# Redesigning a minibinder against a ferritin-like protein

The target is a ferritin-like domain-containing protein from Actinomycetota.

Target sequence: MASRRHLYDIFNQFLRLARTAKLQYEQHLTDIDHEPAQSILANIINEENQHIQWLVTGIEDAGGIPAADHYDTVNPEVFEHMMRANYDLESQIVSEYELHLEEIWDPQLRALAEVILKQARSHKEEFRGLLEDFGTDELMDETG

Starting binder: DSLDFDSLSDDDNVELMKEFAEYALEAMREQGIENVDELEEDIDSIDFEGMTQNEIFEKMMEAIREFRNR

Backbone model:
């Protein structure tokens, strides 16, 4: 029972990250003119909305209260810098899921983390592809 | 021409929810939880027609919750 409280604390961290991603990508979507990037962002925003709903359900099922807040967004003015900020955020999300995955003993919460992690890795690759099309492709994985 | 071209559609939302269910069922079996085949049958009986991905997720979570509370 003590570890269940730890689980919904972990999942509230995931929820805050999903809320942050949704808000950041929504702001970038309104600020850009690149139709292919607009389509990619719109799809990722839809998936972040689904992740938020799934995480809320999972936290409530675990006996927790879903967080309503989010972290600071990163909103530069240049398209390439926006996509780099988005790549960095998805990299952080992937890292946070990977860090905690082995602690998630509850089968349904574990399954939820697995599918969200899979989609976060896909989002990271989408942003990497946009960066390679418009800027340098040498991205150091130096943050941990 | 060849099937090894990008015939991948990554937008099949039903497929992602089936993966969710498979992960959950596998984790339950690894923990030695009994009667997981009955849960799998319940999940397999869900009619996805007309459901959004979120509705499918909620149905699956309800089935899992009911199974866990038996």
């Amino acid at each position: 029972m003590a570890s269940r409280r730890h689980l919904y604390d972990i999942f509230n961290q995931f929820l805050r990250l999903a809320r942050t991603a949704k808000l950041q990508y929504e702001q970038h979507l309104t600020d850009i003119d690149h139709e292919p990037a607009q389509s990619i962002l719109a799809n990722i925003i839809n998936e972040e909305n689904q992740h938020i709903q799934w995480l809320v359900t999972g936290i409530e099922d675990a006996g927790g209260i879903p967080a309503a807040d989010h972290y600071d967004t990163v909103n530069p003015e240049v398209f390439e810098h926006m996509m780099r900020a988005n790549y960095d955020l998805e990299s952080q999300i992937v890292s946070e899921y990977e860090l905690h995955l082995e602690e998630i003993w509850d089968p349904q919460l574990r399954a939820l983390a697995e599918v969200i992690l899979k989609q976060a890795r896909s989002h990271k690759e989408e942003f990497r592809g946009l960066l390679e099309d418009f800027g340098t492709d040498e991205l150091m994985d130096e943050t941990g | 021409d060849s099937l090894d071209f990008d015939s991948l559609s990554d937008d099949d939302n039903v497929e992602l929810m089936k993966e969710f269910a498979e992960y959950a069922l596998e984790a339950m079996r690894e923990q030695g939880i009994e009667n997981v085949d009955e849960l799998e049958e319940d999940i397999d009986s869900i009619d996805f027609e007309g459901m959004t991905q979120n509705e499918i997720f909620e149905k699956m979570m309800e089935a899992i919750r009911e199974f866990r509370n038996r």

Every structure and every effect on binding described here is computed by a predictive model, not measured.

## E19R/F20M/Q53R

Binder E19 forms a salt bridge with target K118, F20 rests on target A111, L112 and V115, and binder Q53 touches target Q50 and W54. What does E19R/F20M/Q53R do?

Prediction: Computed binding drops sharply, and no reliable pose emerges. Placing arginine beside a lysine while removing an aromatic ring may both contribute. The starting design remains the parent sequence.

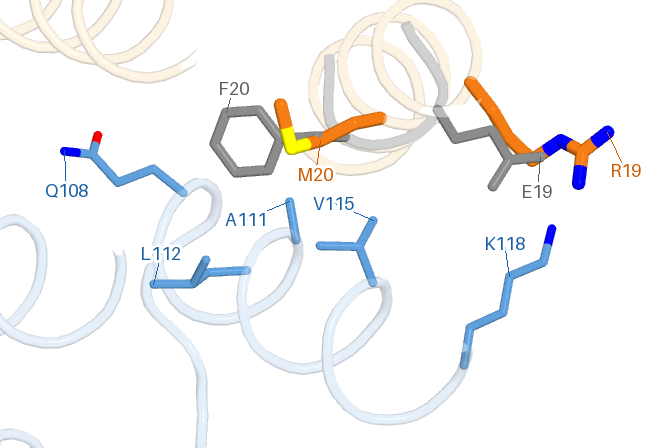
F20M and E19R overlaid on the parent's pose near target A111, L112, V115 and K118, with old side chains gray, new ones orange and target residues blue. Each close-up shows one of several predicted models, with close polar atoms joined by dashes; some don't hold up in repeat predictions, and the text doesn't count them.

## F5N/Y23I

Binder F5 sits in a loop with no lasting target contact, while Y23, in helix 1, lies against target A111, E114 and V115. How does F5N/Y23I fare?

Prediction: It is superior by the score and becomes the parent sequence. I23 keeps A111 and E114, and N5 stays off the target. A compact hydrophobic side chain may fit here more easily, though neither substitution is tested alone.

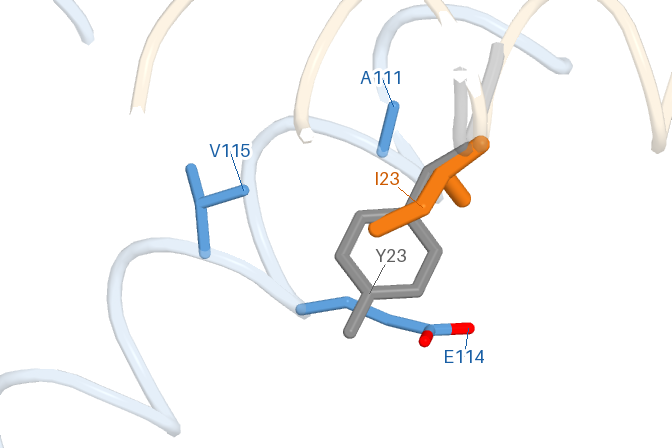
Y23I with target A111, E114 and V115.

## E19K/Q53E/E58Q

Binder E19 pairs with target K118, binder Q53 contacts target Q50 and W54, and E58 hydrogen-bonds to target T57. What follows from E19K/Q53E/E58Q?

Prediction: The candidate ranks far lower. The hydrogen bonds to Q50 and T57 survive, but K19 loses K118 and E53 loses W54. Charge reversal at 19 is a likely contributor.

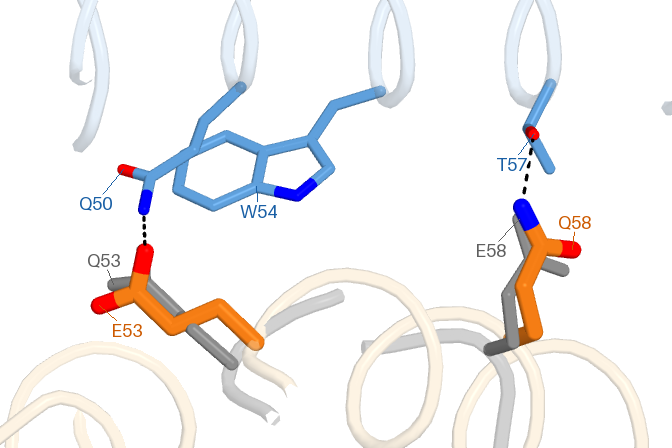
Q53E and E58Q with target Q50, W54 and T57.

## A27T/R68E

Binder A27 touches target P107. In helix 3, R68 makes a salt bridge with target D106 and a hydrogen bond to Q108. Where does A27T/R68E rank?

Prediction: Lower than the parent sequence. T27 still touches P107, but E68 puts a negative charge near D106, probably turning attraction into repulsion.

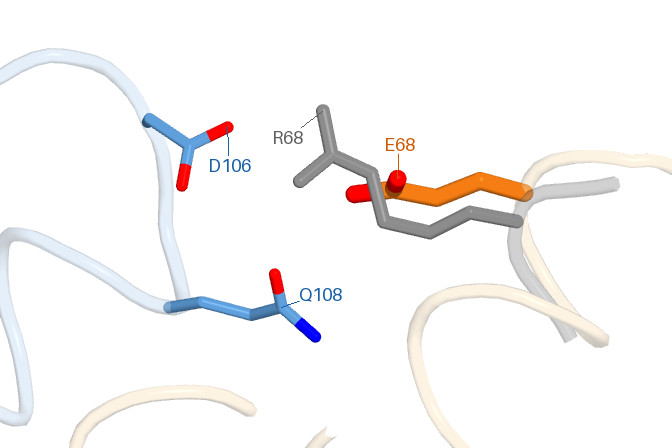
R68E with target D106 and Q108.

## S2N/D6I

Binder S2 and D6 are loop residues without persistent target contacts. Does S2N/D6I matter?

Prediction: Computed binding is essentially unchanged, and the parent sequence stays. Neither new residue engages the target, which probably explains the indifference.

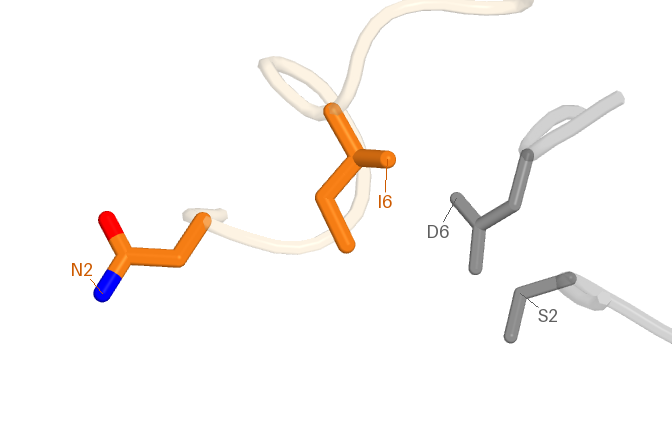
S2N and D6I, with the old binder overlaid on the new pose and no target residue near enough to draw.

## E19P/I23D/N54K

Binder E19 pairs with target K118, I23 meets target A111 and E114, and N54 hydrogen-bonds to target Q53 and W54. What happens with E19P/I23D/N54K?

Prediction: It is far inferior by the score, and the pose shifts. D23 now lies against target V115 and K118 and hydrogen-bonds to Q119, while P19 and K54 only graze the target. Proline may distort helix 1, and the new contacts apparently cannot replace the old.

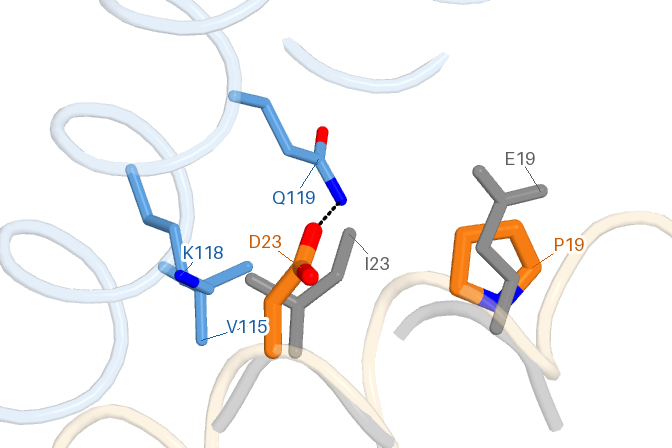
I23D and E19P with target V115, K118 and Q119, the old binder overlaid on the new pose.

## F57A/E58Y

Binder F57 spans target W54, T57 and L112, and E58 hydrogen-bonds to that same threonine. What is the effect of F57A/E58Y?

Prediction: Computed binding goes down. A57 reaches only W54, Y58 makes no steady contact, and binder L16 loses W54 too. Removing the ring probably leaves a gap in the hydrophobic packing.

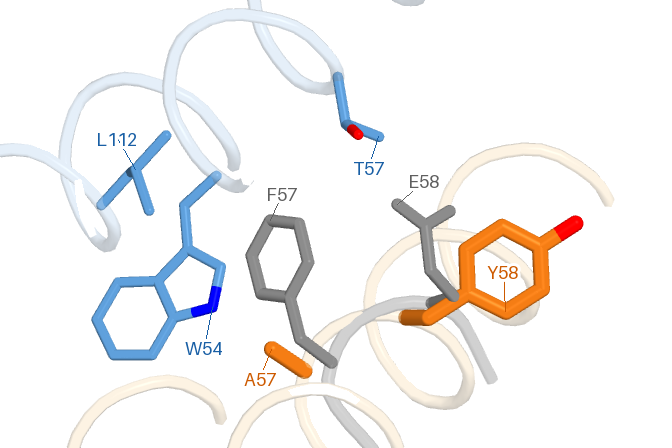
F57A and E58Y with target W54, T57 and L112.

## F20W/N54G

Binder F20 sits on target A111 and L112, and N54 hydrogen-bonds to target Q53 and W54. How does F20W/N54G compare?

Prediction: It ranks much lower. W20 keeps both contacts, adds V115 and hydrogen-bonds to the backbone of target Q108, while G54 loses its partners. Glycine may weaken helix 3, or tryptophan may crowd the site. Added contacts do not guarantee a higher rank.

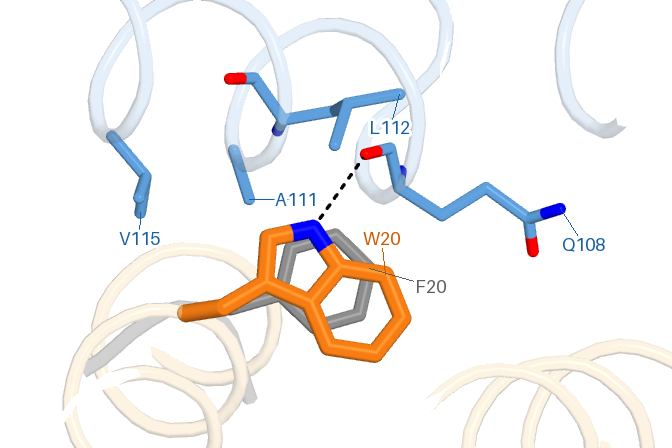
F20W with target Q108, A111, L112 and V115.

## Q53L/F57W/M61N

Along helix 3, binder Q53 contacts target Q50 and W54, F57 covers target W54, T57 and L112, and M61 leans on target Q108. What comes of Q53L/F57W/M61N?

Prediction: Computed binding falls steeply. L53 keeps both neighbors without the hydrogen bond to Q50, and N61 hydrogen-bonds to Q108. Target T57 loses contact with both W57 and binder E58, suggesting that the larger ring fits poorly.

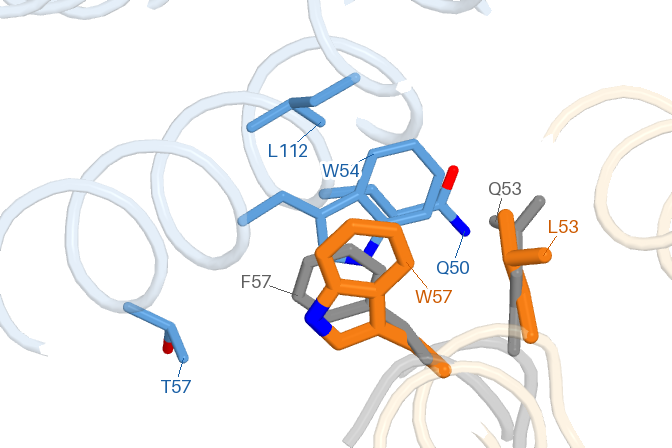
F57W and Q53L with target Q50, W54, T57 and L112.

## M17L/R68N

Binder M17 rests on target W54, and R68 engages target D106 and Q108. Which way does M17L/R68N go?

Prediction: The candidate is inferior by the score. L17 retains W54, but the short, neutral N68 merely brushes Q108. The missing salt bridge is the likelier cause, so avoiding repulsion here seems insufficient.

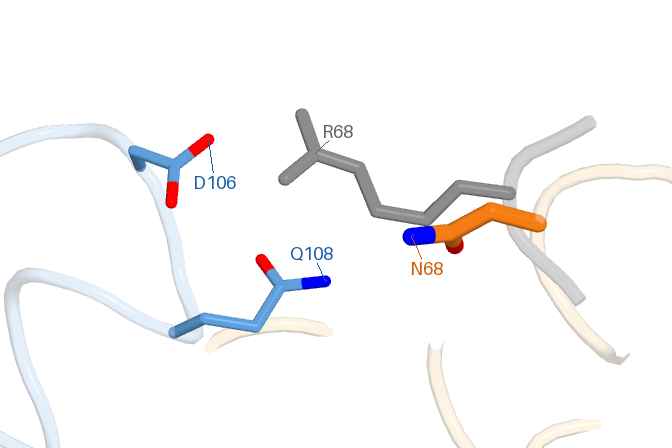
R68N with target D106 and Q108.

## L16F/M61I

Binder L16 nestles against target W54, V115 and Q119, while M61 contacts target Q108. What does L16F/M61I bring?

Prediction: A large fall in computed binding. F16 keeps the same neighbors, I61 hardly reaches target D61 and Q108, and binder Q53 loses target W54. Extra bulk at 16 or shorter reach at 61 could be responsible, though the contacts explain the size of the fall poorly.

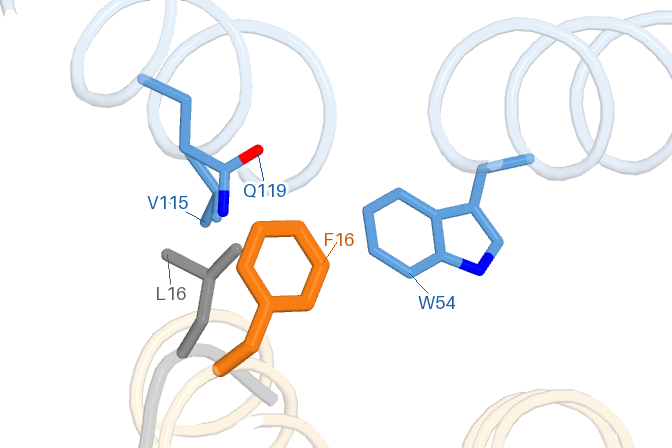
L16F with target W54, V115 and Q119.

## F20D/A24N/M28L

In helix 1, binder F20 lies on target A111 and L112, A24 skims target P107, Q108 and A111, and M28 touches P107. How does F20D/A24N/M28L rank?

Prediction: Far lower, with no dependable pose. Burying aspartate against a hydrophobic patch is probably costly, and asparagine may crowd position 24.

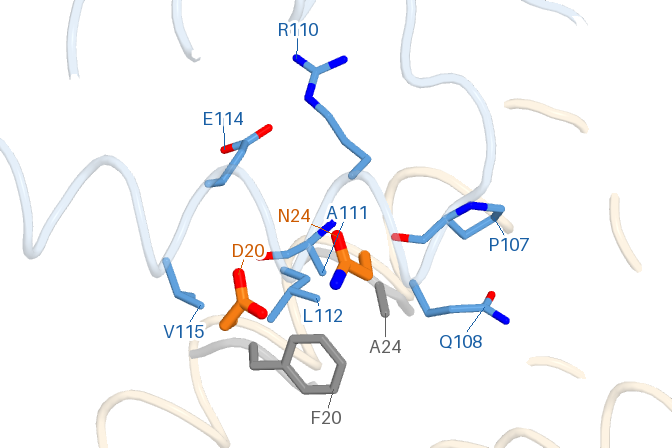
F20D and A24N overlaid on the parent's pose, near target P107, Q108, A111 and L112.

## S2N/A27T/Q53I

Binder S2 is off the interface, A27 touches target P107, and binder Q53 hydrogen-bonds to target Q50 and rests against it and W54. What results from S2N/A27T/Q53I?

Prediction: Computed binding goes up, and this becomes the parent sequence. N2 makes no steady contact, T27 keeps P107, and binder I23 gains target R110. I53 gives up the hydrogen bond but still lies against Q50 and W54.

A hydrophobic neighbor may suit the tryptophan. However, no substitution is isolated, and the similar Q53L appeared in a much lower-ranked candidate, albeit with different companions.

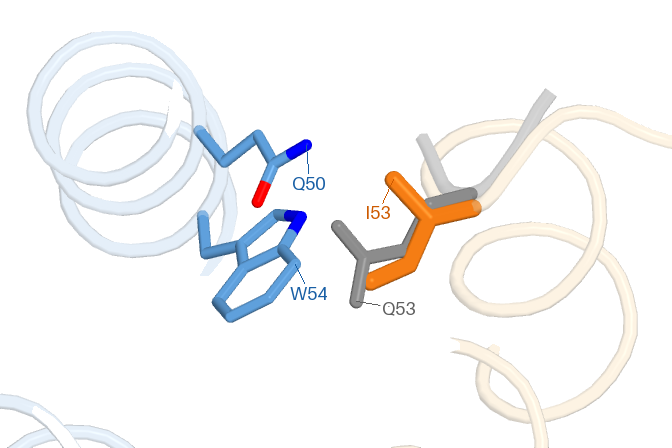
Q53I with target Q50 and W54.

## N13Q/M28F/E49D

Binder N13 and E49 have no stable target contacts, and M28 touches target P107. What does N13Q/M28F/E49D change?

Prediction: The rank holds about level, so the parent sequence is retained. F28 keeps P107, Q13 grazes target Q50, and D49 stays clear. Binder R65 adds packing against target D61, without evident benefit.

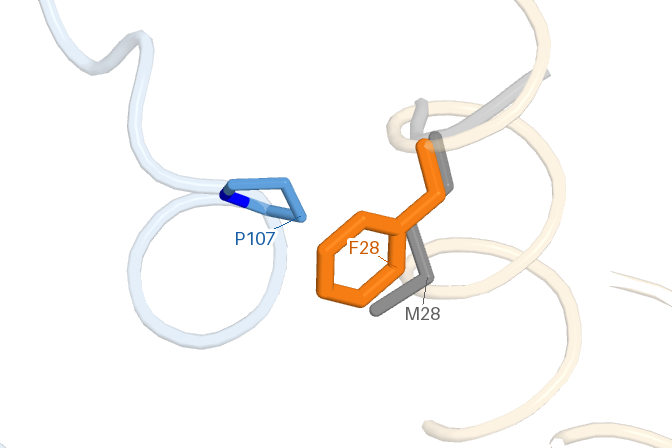
M28F with target P107.

## F20L/I23T/R68I

Binder F20 covers target A111, L112 and V115, I23 meets target R110, A111 and E114, and R68 engages target D106 and Q108. How does F20L/I23T/R68I do?

Prediction: By the score, it is greatly inferior. L20 loses L112, T23 loses R110, and I68 trades its polar contacts for target P107. A new hydrogen bond from the backbone of binder M61 to Q108 apparently cannot offset these losses.

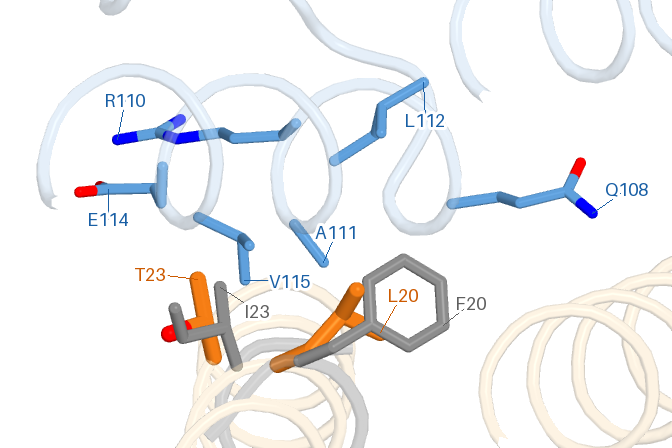
I23T and F20L with target R110, A111, L112, E114 and V115.

## D1N/M28F

Binder D1 has no regular target partner, while M28 rests on target P107. What about D1N/M28F?

Prediction: Computed binding hardly moves, and the parent sequence stands. N1 remains unengaged and F28 again touches P107, suggesting that either hydrophobic side chain serves at 28.

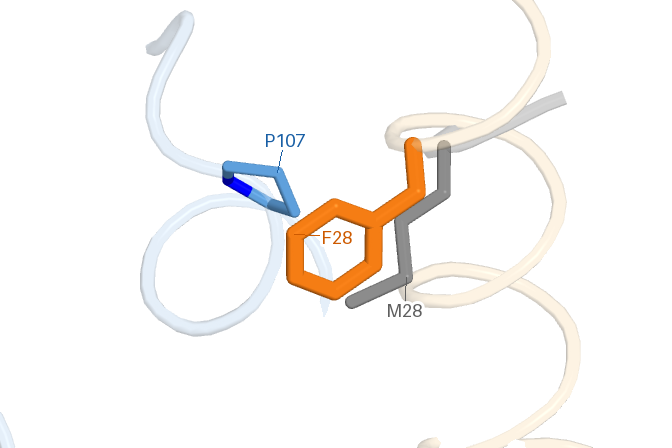
M28F beside target P107.

## M17F/F57R/R65P

Binder M17 and F57 both contact target W54, F57 also reaches target T57 and L112, and R65 forms a salt bridge with target D61. What follows from M17F/F57R/R65P?

Prediction: The candidate ranks far lower and has no trustworthy pose. A charge in the hydrophobic center and a proline in helix 3 are both plausible causes.

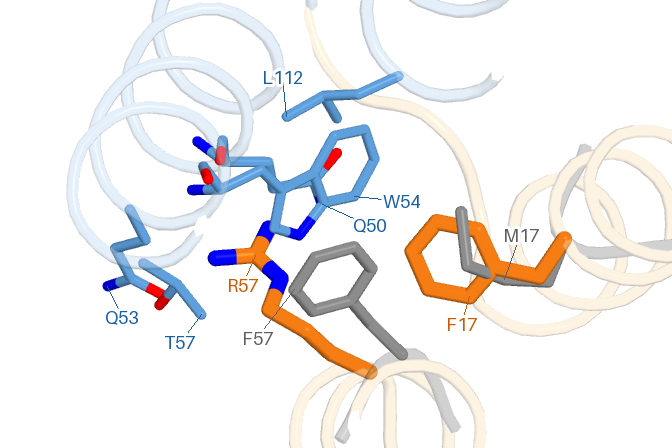
F57R and M17F overlaid on the parent's pose, near target Q50, Q53, W54, T57 and L112.

## N54S/F57T

Binder N54 hydrogen-bonds to target Q53 and W54, and F57 lies across target W54, T57 and L112. Where does N54S/F57T land?

Prediction: It is inferior by the score. S54 scarcely reaches target Q53, and the new threonine contacts only W54, with a hydrogen bond. Binder L16 loses W54, while M61 moves from target Q108 to L112. The smaller side chains probably leave this region underfilled.

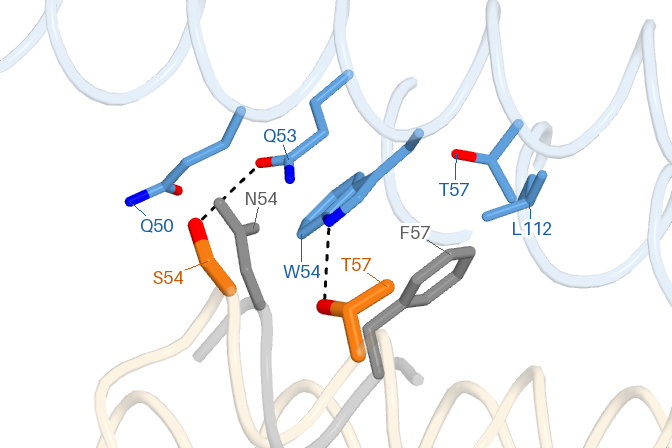
F57T and N54S with target Q53, W54, T57 and L112.

## L16I/M61A/I64F

Binder L16 contacts target W54, V115 and Q119, while M61 and I64 both lean on target Q108. What is the effect of L16I/M61A/I64F?

Prediction: Computed binding declines. F64 keeps Q108, but I16 and A61 make only glancing contacts, and binder I23 loses target R110. Leucine's shape and methionine's reach may both matter.

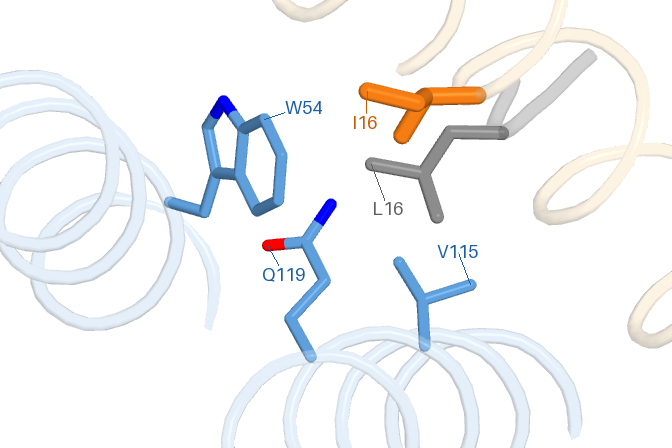
L16I with target W54, V115 and Q119.

## The final design

The best design carries S2N/F5N/Y23I/A27T/Q53I. It ranks far higher than the starting binder, and its interface is predicted with confidence.

Final sequence: DNLDNDSLSDDDNVELMKEFAEIALETMREQGIENVDELEEDIDSIDFEGMTINEIFEKMMEAIREFRNR

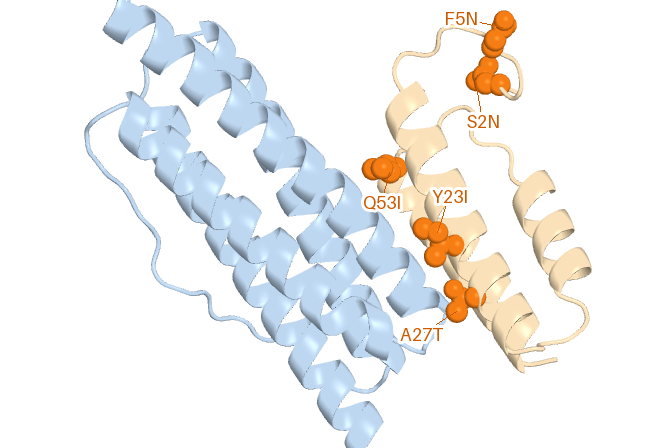
The final complex, with the target pale blue, the binder pale orange and side chains that differ from the start as orange spheres.

## What does this target want from a binder?

The predictions favor a closely fitted hydrophobic center, although every candidate combines substitutions, so individual preferences remain inferences. Binder L16, M17, F20 and F57 together cover target W54, A111, L112 and V115. Every candidate that replaces L16 or either phenylalanine ranks lower, whether the newcomer is larger or smaller. Isoleucine appears to suit binder positions 23 and 53, and M61 and I64 supply packing against target Q108.

Around that center, the predictions favor complementary charges: binder E19 with target K118, R65 with target D61, and R68 with target D106. Binder N54 hydrogen-bonds to target Q53 and W54, and Q31 to the backbone of target W105. Beside target P107, threonine is accommodated at binder position 27, and methionine or phenylalanine at 28. Binder loop positions 1, 2, 6 and 49 appear tolerant.

The changes to avoid, by these predictions, are charges in the hydrophobic center, broken or reversed salt bridges, and proline or glycine in the contacting helices.